# Side-chain replacements in a minibinder against pectate lyase

The target is a pectate lyase from the Aspergillaceae, a fungal enzyme that cleaves pectate in plant cell walls. Its modelled binding site combines several strands and their adjoining loops with a greasy N-terminal helix.

Target sequence: MKITNTLPLAFFLLASAAADAEPDKENIHPVNTVRVQLANDQSGANANKQVPTDGVKHSIDSLWGDTAVARHGVVFATSAQLTANFQNTACTISQPPKVHAELDSQRTWVSLDGGKVVELDHGFITCHHT

Starting binder, 78 residues: EPFIFYEQLEINGNSFFARFYENKKLVSLFILITTKSGQSVEITFKKKPKNEKERKRIRKKYFKIYKIIKKIFLLLFQ

Predicted complex (target, then binder):
Amino acid sequence: MKITNTLPLAFFLLASAAADAEPDKENIHPVNTVRVQLANDQSGANANKQVPTDGVKHSIDSLWGDTAVARHGVVFATSAQLTANFQNTACTISQPPKVHAELDSQRTWVSLDGGKVVELDHGFITCHHT
Amino acid sequence: EPFIFYEQLEINGNSFFARFYENKKLVSLFILITTKSGQSVEITFKKKPKNEKERKRIRKKYFKIYKIIKKIFLLLFQ
């Protein structure tokens, strides 16, 4: 029952999205943020956060520390993904020396360390318009 | 042991993304569809199988769902 009800809703949402004709000219956004998901594929946890597209380093623990991908304010993730408002956006996730990941509209998903769980206790994300 | 599959497609600024993960303790399917107008839909299916027979049943079910949603995306945005 529950999975079959989800499938008809997915059809309905996709049909609605297609019926919304494209906005055709300006990339005017009332909010200068991009939606970024961190996920732990091994635990099944994920969380989305709005990240400012301001070119400033933002602490990963500050953004996701209160979410399902964190324990005691420290983020544990296997992958990152741009999930909304990313058509003209690029982001970098960095935690030297091992973690460096680049995301943009052409590559919206990335593994942070080959599928391994990464402790992002001093990591930063930086996003900007392209 | 763990199995992961992912796929990203783009047509005219609209994108389809799917990520499937499976091991003995978890089967999950994540689907994200975005439109060029900025709308997005994400759908997550996950279940902890009780045994191998249930794991295989869930895998087959989630893979059918993925194929159906992918086909709908391709038809809508071609």
């Amino acid at each position: 029952m529950k999975i079959t009800n989800t499938l008809p809703l997915a059809f309905f949402l996709l049909a609605s999205a297609a019926a919304d004709a494209e906005p055709d000219k300006e990339n005017i956004h009332p909010v200068n943020t991009v939606r970024v998901q961190l996920a732990n594929d091994q635990s099944g946890a994920n969380a989305n956060k709005q990240v400012p597209t301001d070119g400033v380093k933002h602490s990963i623990d500050s953004l996701w520390g209160d979410t399902a991908v964190a324990r005691h304010g420290v983020v544990f993730a296997t992958s990152a993904q741009l999930t909304a408002n990313f058509q003209n956006t690029a982001c970098t996730i960095s935690q030297p020396p091992k973690v460096h990941a680049e995301l943009d509209s052409q590559r919206t998903w990335v593994s942070l360390d080959g599928g391994k769980v990464v402790e992002l206790d001093h990591g930063f994300i930086t996003c900007h318009h392209t | 042991e763990p199995f992961i599959f992912y796929e990203q497609l783009e047509i005219n600024g609209n994108s389809f993304f799917a990520r499937f993960y499976e091991n003995k303790k978890l089967v999950s399917l994540f689907i994200l569809i975005t439109t060029k107008s900025g709308q997005s839909v994400e759908i997550t299916f996950k279940k902890k199988p009780k045994n191998e027979k249930e794991r295989k049943r869930i895998r087959k079910k989630y893979f059918k769902i993925y194929k159906i949603i992918k086909k709908i995306f391709l038809l809508l945005f071609q």

All structures and binding outcomes here are predictions, with no experiment behind them. Each mutant carries two replacements in the binder and is compared with the parent, the best design so far. Because replacements come in pairs, their separate effects can only be inferred.

## Mutant 1

Glutamate 42 goes to valine and leucine 76 to methionine. The glutamate forms a salt bridge with target Arg35 and a hydrogen bond with Asn48; the leucine rests against target Leu14 and Ala18.

The pair is predicted to make the binder less potent, so the parent stays. No reliable binding arrangement emerges, though valine clearly cannot supply either polar interaction.

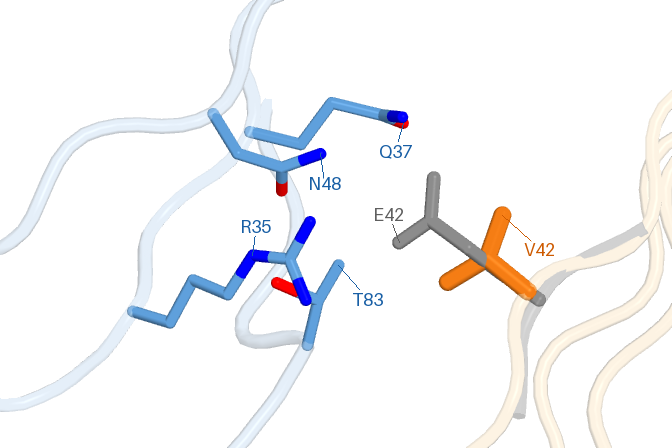
Glutamate 42 to valine, overlaid on the parent's pose, with the old side chain gray, the new one orange, and target residues including Arg35 and Asn48 blue. These views use one predicted model apiece and draw its polar contacts as dashes; some don't hold up in repeat predictions, and the text doesn't count them.

## Mutant 2

Tyrosine 21 goes to phenylalanine and threonine 44 to glutamine. The tyrosine lies against target Asp41 and Gln42; the threonine, on strand 4, has no consistent partner.

With these installed, the model predicts a superior binder, which becomes the parent. The binder shifts, its Phe21 still meets target Asp41, and its Gln44 hydrogen-bonds to target Asn46. Glutamine's longer reach plausibly helps.

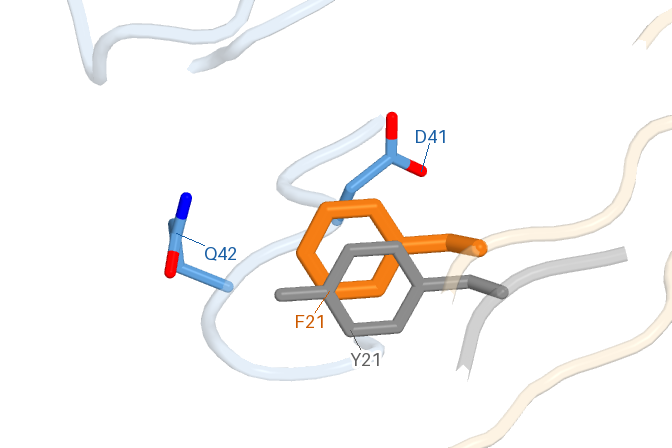
Tyrosine 21 to phenylalanine, beside target Asp41 and Gln42.

## Mutant 3

Glycine 13 goes to histidine and serine 15 to tyrosine. The old residues only graze target Gln87 and Phe86, respectively.

The predicted outcome is a large decline, and the parent stays. The mutant cannot be placed reliably. The binder's loop may need glycine's flexibility, but either replacement could be responsible.

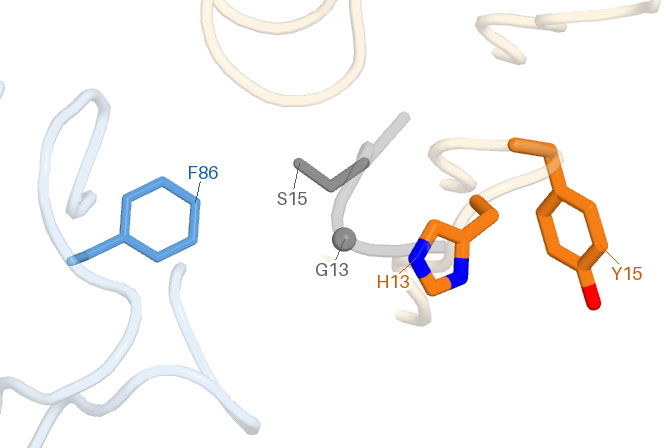
Glycine 13 to histidine and serine 15 to tyrosine, overlaid on the parent's pose near target Phe86.

## Mutant 4

Phenylalanine 17 goes to alanine and glutamine 44 to phenylalanine. The old ring presses on target Gln81 and Trp109, while the glutamine bonds to target Asn46.

Predicted affinity goes down sharply, and neither replacement is kept. The bound geometry is uncertain, but losing both an aromatic surface and a hydrogen-bonding amide is a likely cause.

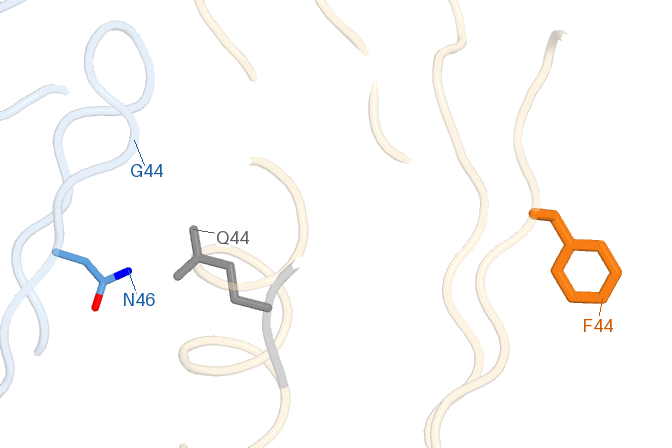
Glutamine 44 to phenylalanine, overlaid on the parent's pose near target Gly44 and Asn46.

## Mutant 5

Serine 15 goes to tyrosine and threonine 35 to aspartate. The serine skims target Phe86, and the threonine target Gln87.

Modelled binding appears greatly enhanced, making this the parent. The binder shifts, and its Tyr15 settles against target Phe86, Gln87 and Ser105, while its Asp35 makes little contact. The ring probably fills space that serine leaves empty, which casts suspicion on the histidine in mutant 3.

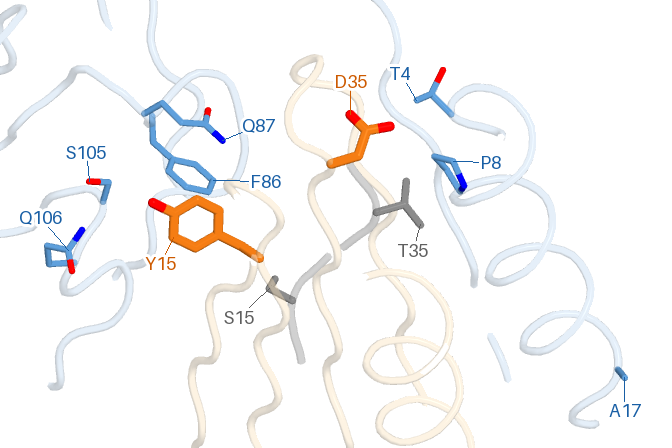
Serine 15 to tyrosine and threonine 35 to aspartate, with target Thr4, Phe86, Gln87 and Ser105.

## Mutant 6

Tyrosine 6 goes to methionine and phenylalanine 17 to arginine. Both rings, on neighbouring strands, lean on target Trp109.

Predicted binding drops steeply, and the parent stays. No dependable complex results; flexible chains presumably cover the tryptophan less well than two flat rings.

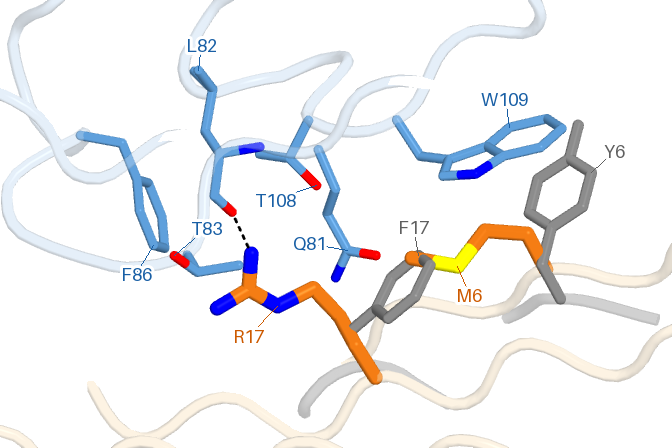
Tyrosine 6 to methionine and phenylalanine 17 to arginine, near target Gln81 and Trp109.

## Mutant 7

Leucine 26 goes to tyrosine and glutamate 42 to histidine. The leucine brushes the target loop from Asp41 to Gly44. The glutamate engages target Arg35 and Asn48 but sits near the like-charged Asp24.

The pair is expected to render the binder far less potent and is dropped. Binder His42 hydrogen-bonds to target Asp24 but loses Arg35 and Asn48, apparently a poor trade. The tyrosine scarcely reaches target Ser43.

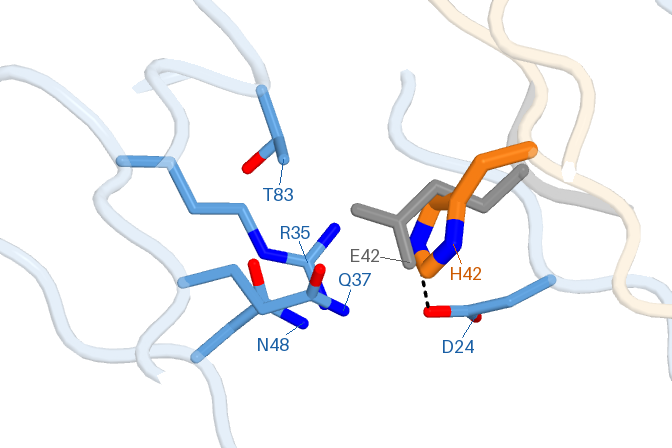
Glutamate 42 to histidine, among target Asp24, Arg35 and Asn48.

## Mutant 8

Glutamine 8 goes to histidine and arginine 19 to leucine. The glutamine hydrogen-bonds to the target backbone at Ser105, Gln106 and Thr108. The arginine pairs with target Asp41, bonds to Gln37 and Gln81, and lies on Trp109.

With these installed, the prediction is a far inferior binder, so the parent stays. Its placement is unresolved, but both polar networks probably suffer: leucine has no charge, and histidine is stiffer than glutamine.

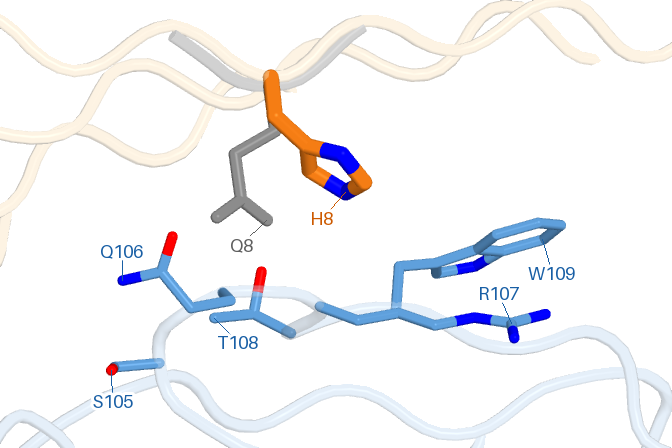
Glutamine 8 to histidine, overlaid on the parent's pose beside target Ser105 through Trp109.

## Mutant 9

Tyrosine 15 goes to phenylalanine and phenylalanine 17 to serine. The first touches target Phe86, Gln87 and Ser105, the second target Gln81 and Trp109.

The computed outcome is a decline, and neither is kept. Binder Phe15 loses target Gln87, while binder Ser17 hydrogen-bonds to target Gln81 but leaves Trp109. The new bond seems not to repay the lost packing.

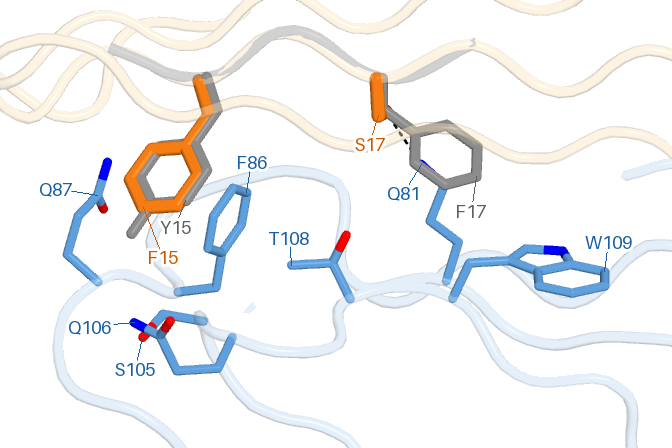
Tyrosine 15 to phenylalanine and phenylalanine 17 to serine, with target Gln81, Phe86, Gln87 and Trp109.

## Mutant 10

Glutamate 42 goes to histidine and glutamine 44 to leucine. Between them, the old side chains hold target Arg35, Asn48 and Asn46.

Predicted affinity goes down, leaving the parent in place. Backbone bonds to target Asp24 and Glu22 survive, but those side-chain links vanish, suggesting that strand pairing supplies only part of the grip.

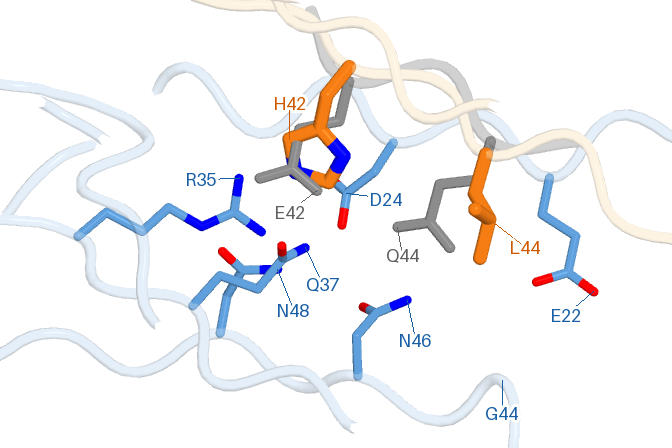
Glutamate 42 to histidine and glutamine 44 to leucine, with target Glu22, Asp24, Arg35 and Asn46.

## Mutant 11

Tyrosine 15 goes to leucine and glutamate 42 to arginine. The tyrosine spans target Phe86, Gln87 and Ser105; the glutamate pairs with target Arg35.

Modelled binding appears greatly diminished, and the parent stays. The leucine reaches only target Phe86. The arginine gains a salt bridge to target Asp24 but sits near Arg35, so repulsion and reduced packing may both contribute.

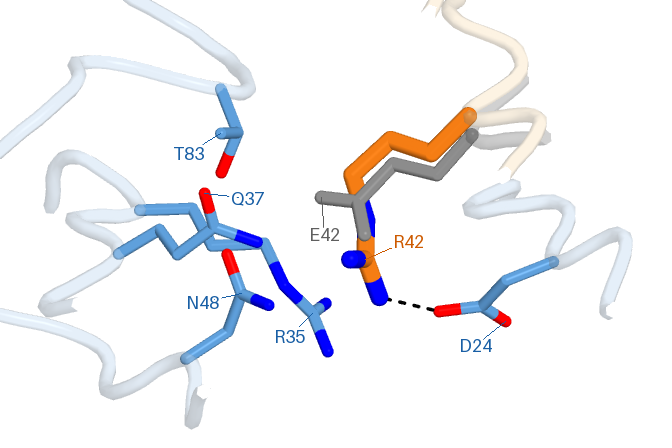
Glutamate 42 to arginine, among target Asp24, Arg35, Asn48 and Thr83.

## Mutant 12

Phenylalanine 21 goes back to tyrosine and glutamine 39 to threonine. The ring contacts target Asp41 and Gln42, and the glutamine hydrogen-bonds to target Asn5.

Predicted binding drops heavily, and both are discarded. Threonine may be too short for that bond, but without a trustworthy structure the cause remains open.

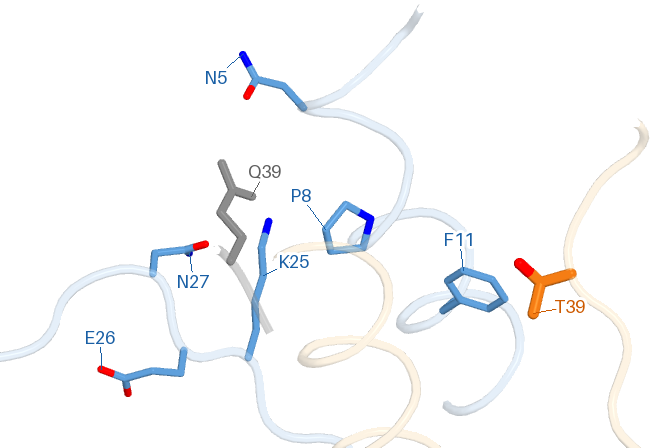
Glutamine 39 to threonine, overlaid on the parent's pose near target Asn5 and Pro8.

## Mutant 13

Glutamate 42 goes to glutamine and glutamine 44 to arginine. In the parent, the first bonds to target Arg35 and Asn48, the second to target Asn46.

The pair is predicted to leave the binder less potent and is not kept. Binder Gln42 bonds to target Asp24 instead. Binder Arg44 bonds to target Gln37, which loses its contacts with binder Arg19 and Phe30. Since glutamine nearly matches glutamate in shape, charge at position 42 may be what matters.

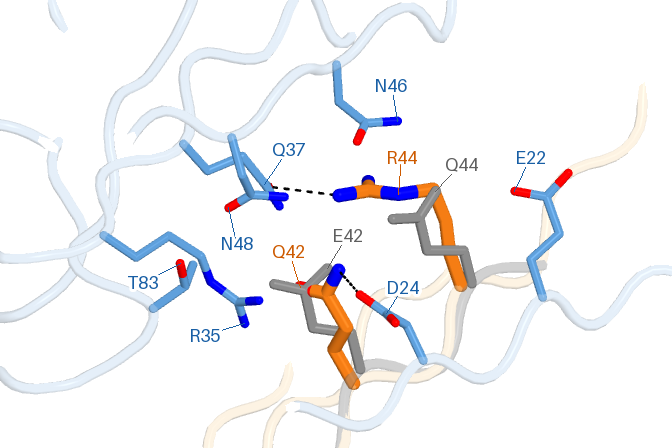
Glutamate 42 to glutamine and glutamine 44 to arginine, with target Asp24, Arg35, Gln37 and Asn46.

## Mutant 14

Leucine 32 goes to valine and glutamate 42 to aspartate. Both old residues touch target Thr83, and the glutamate also holds Arg35 and Asn48.

With these installed, the binder is predicted to be superior and becomes the parent. Valine retains target Thr83, and aspartate retains both polar partners. Binder Ser40 and Val41 gain contacts with target Ala84 and Phe12, respectively, perhaps because shorter side chains allow a closer fit.

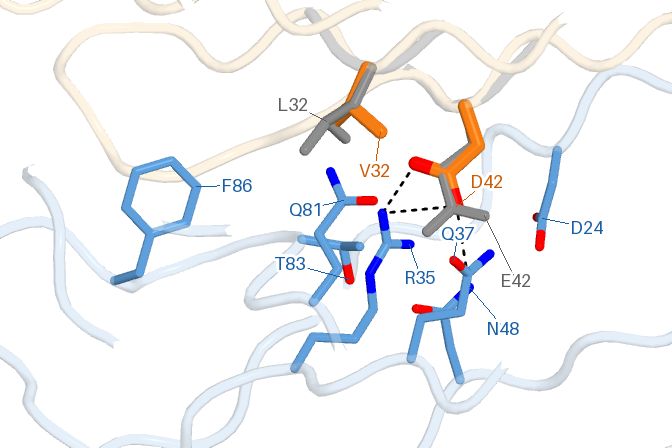
Leucine 32 to valine and glutamate 42 to aspartate, with target Arg35, Asn48 and Thr83.

## Mutant 15

Valine 32 goes back to leucine and phenylalanine 45 to tyrosine. The valine meets target Thr83; the ring sits against target Ala18, Asp20 and Ala21.

The predicted outcome is a large decline, so the parent stays. Leucine still meets target Thr83, but tyrosine loses Asp20, and hydrogen bonds to target Asn85 and Asn48 disappear. Extra bulk at either position may displace the binder's strand 4.

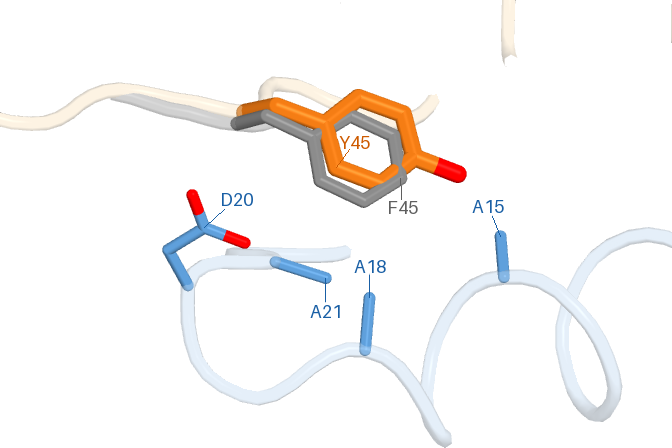
Phenylalanine 45 to tyrosine, beside target Ala15, Ala18, Asp20 and Ala21.

## Mutant 16

Serine 37 goes to asparagine and lysine 61 to arginine. The serine grazes target Asn85, while the lysine reaches from the binder's helix to pair with target Asp20.

Computed affinity goes down, and neither is kept. Asparagine finds no steady partner, and arginine loses the salt bridge despite keeping the charge, suggesting that geometry matters too.

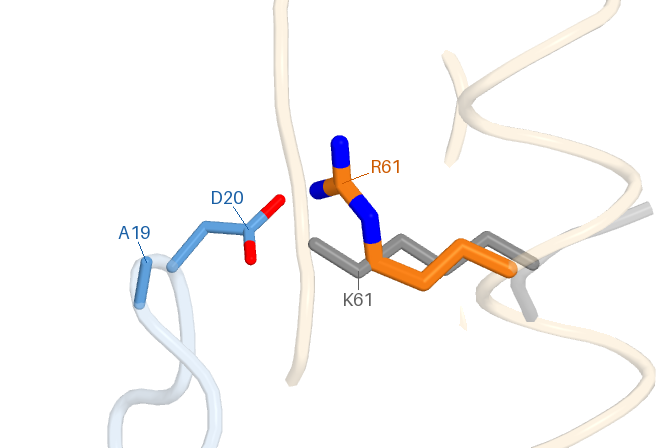
Lysine 61 to arginine, near target Ala19 and Asp20.

## Mutant 17

Tyrosine 15 goes to phenylalanine and glutamine 44 to arginine. The tyrosine covers target Phe86, Gln87 and Ser105; the glutamine bonds to target Asn46.

Modelled binding appears much diminished, and the parent stays. Arginine preserves that bond, but phenylalanine again loses target Gln87, and contacts with the target helix rearrange. The hydroxyl may matter, though these changes do not readily explain so large a loss.

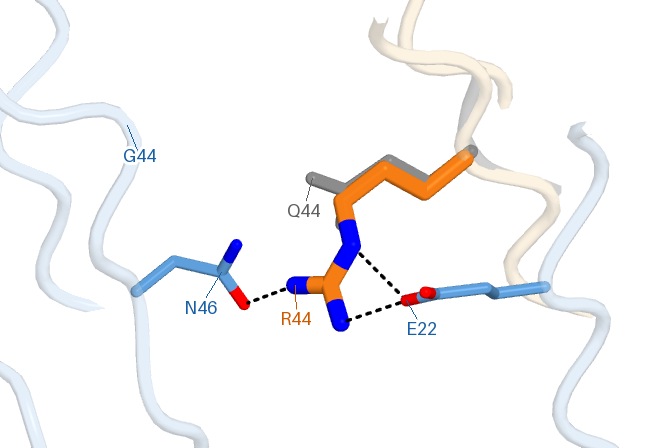
Glutamine 44 to arginine, with target Glu22, Gly44 and Asn46.

## Mutant 18

Phenylalanine 30 goes to threonine and glutamine 44 to arginine. The ring, on strand 3, covers target Gln37, and the glutamine engages target Asn46.

Predicted binding drops sharply, so neither is kept. Arginine still bonds to target Asn46, but threonine leaves Gln37 and only skims Gln81. The missing ring may leave a gap, although arginine could share the blame.

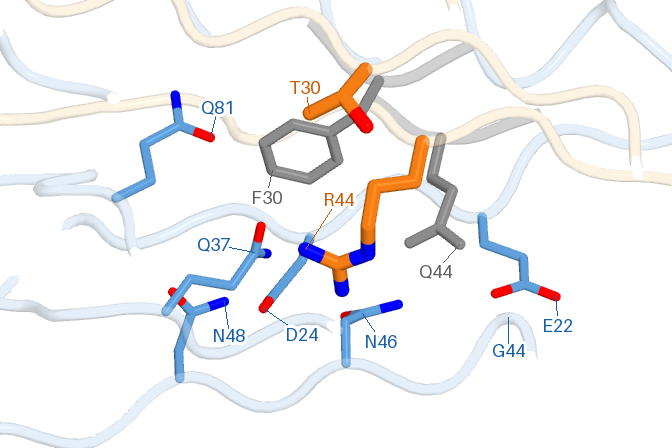
Phenylalanine 30 to threonine and glutamine 44 to arginine, with target Gln37, Asn46 and Gln81.

## The best design

Mutant 14 ranks highest, with predicted binding far better than the start's. It carries Tyr15, Phe21, Val32, Asp35, Asp42 and Gln44, accumulated through mutants 2, 5 and 14.

Final sequence: EPFIFYEQLEINGNYFFARFFENKKLVSLFIVITDKSGQSVDIQFKKKPKNEKERKRIRKKYFKIYKIIKKIFLLLFQ

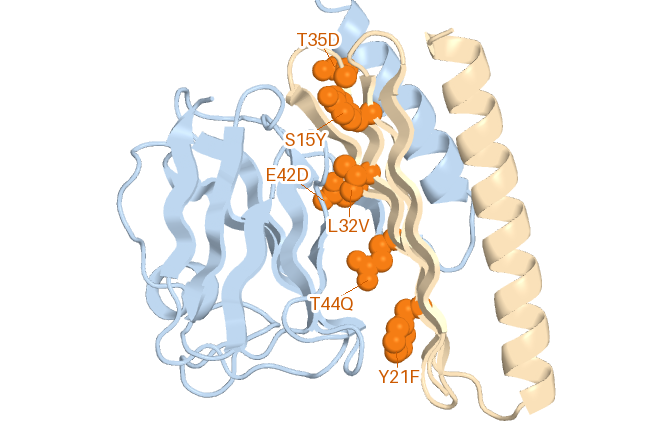
The final complex, with the target pale blue, the binder pale orange, and side chains that differ from the start as orange spheres.

## What this target wants

The predictions favor an aromatic face on the binder's sheet: Tyr6 and Phe17 against target Trp109, Tyr15 against target Phe86 and Gln87, and Phe30 over target Gln37. Binder Gln8 and Arg19 add polar anchors at target Thr108 and Asp41.

Along strand 4, they favor backbone pairing supported by an acid at binder position 42 for target Arg35, and glutamine at 44 for target Asn46. The compact combination of binder Asp42 and Val32 fares best. On the binder's helix, Ile69, Ile72, Phe73 and Leu76 gather around target Phe11, while binder Lys61 pairs with target Asp20.

Within the limits of paired replacements, the predictions argue against stripping the binder's rings or polar anchors, neutralizing or reversing its charge at 42, and placing greasy residues or arginine at 44. Even conservative swaps, such as phenylalanine at 15, tyrosine at 45 or arginine at 61, appear only in mutants predicted to bind less well than their parents.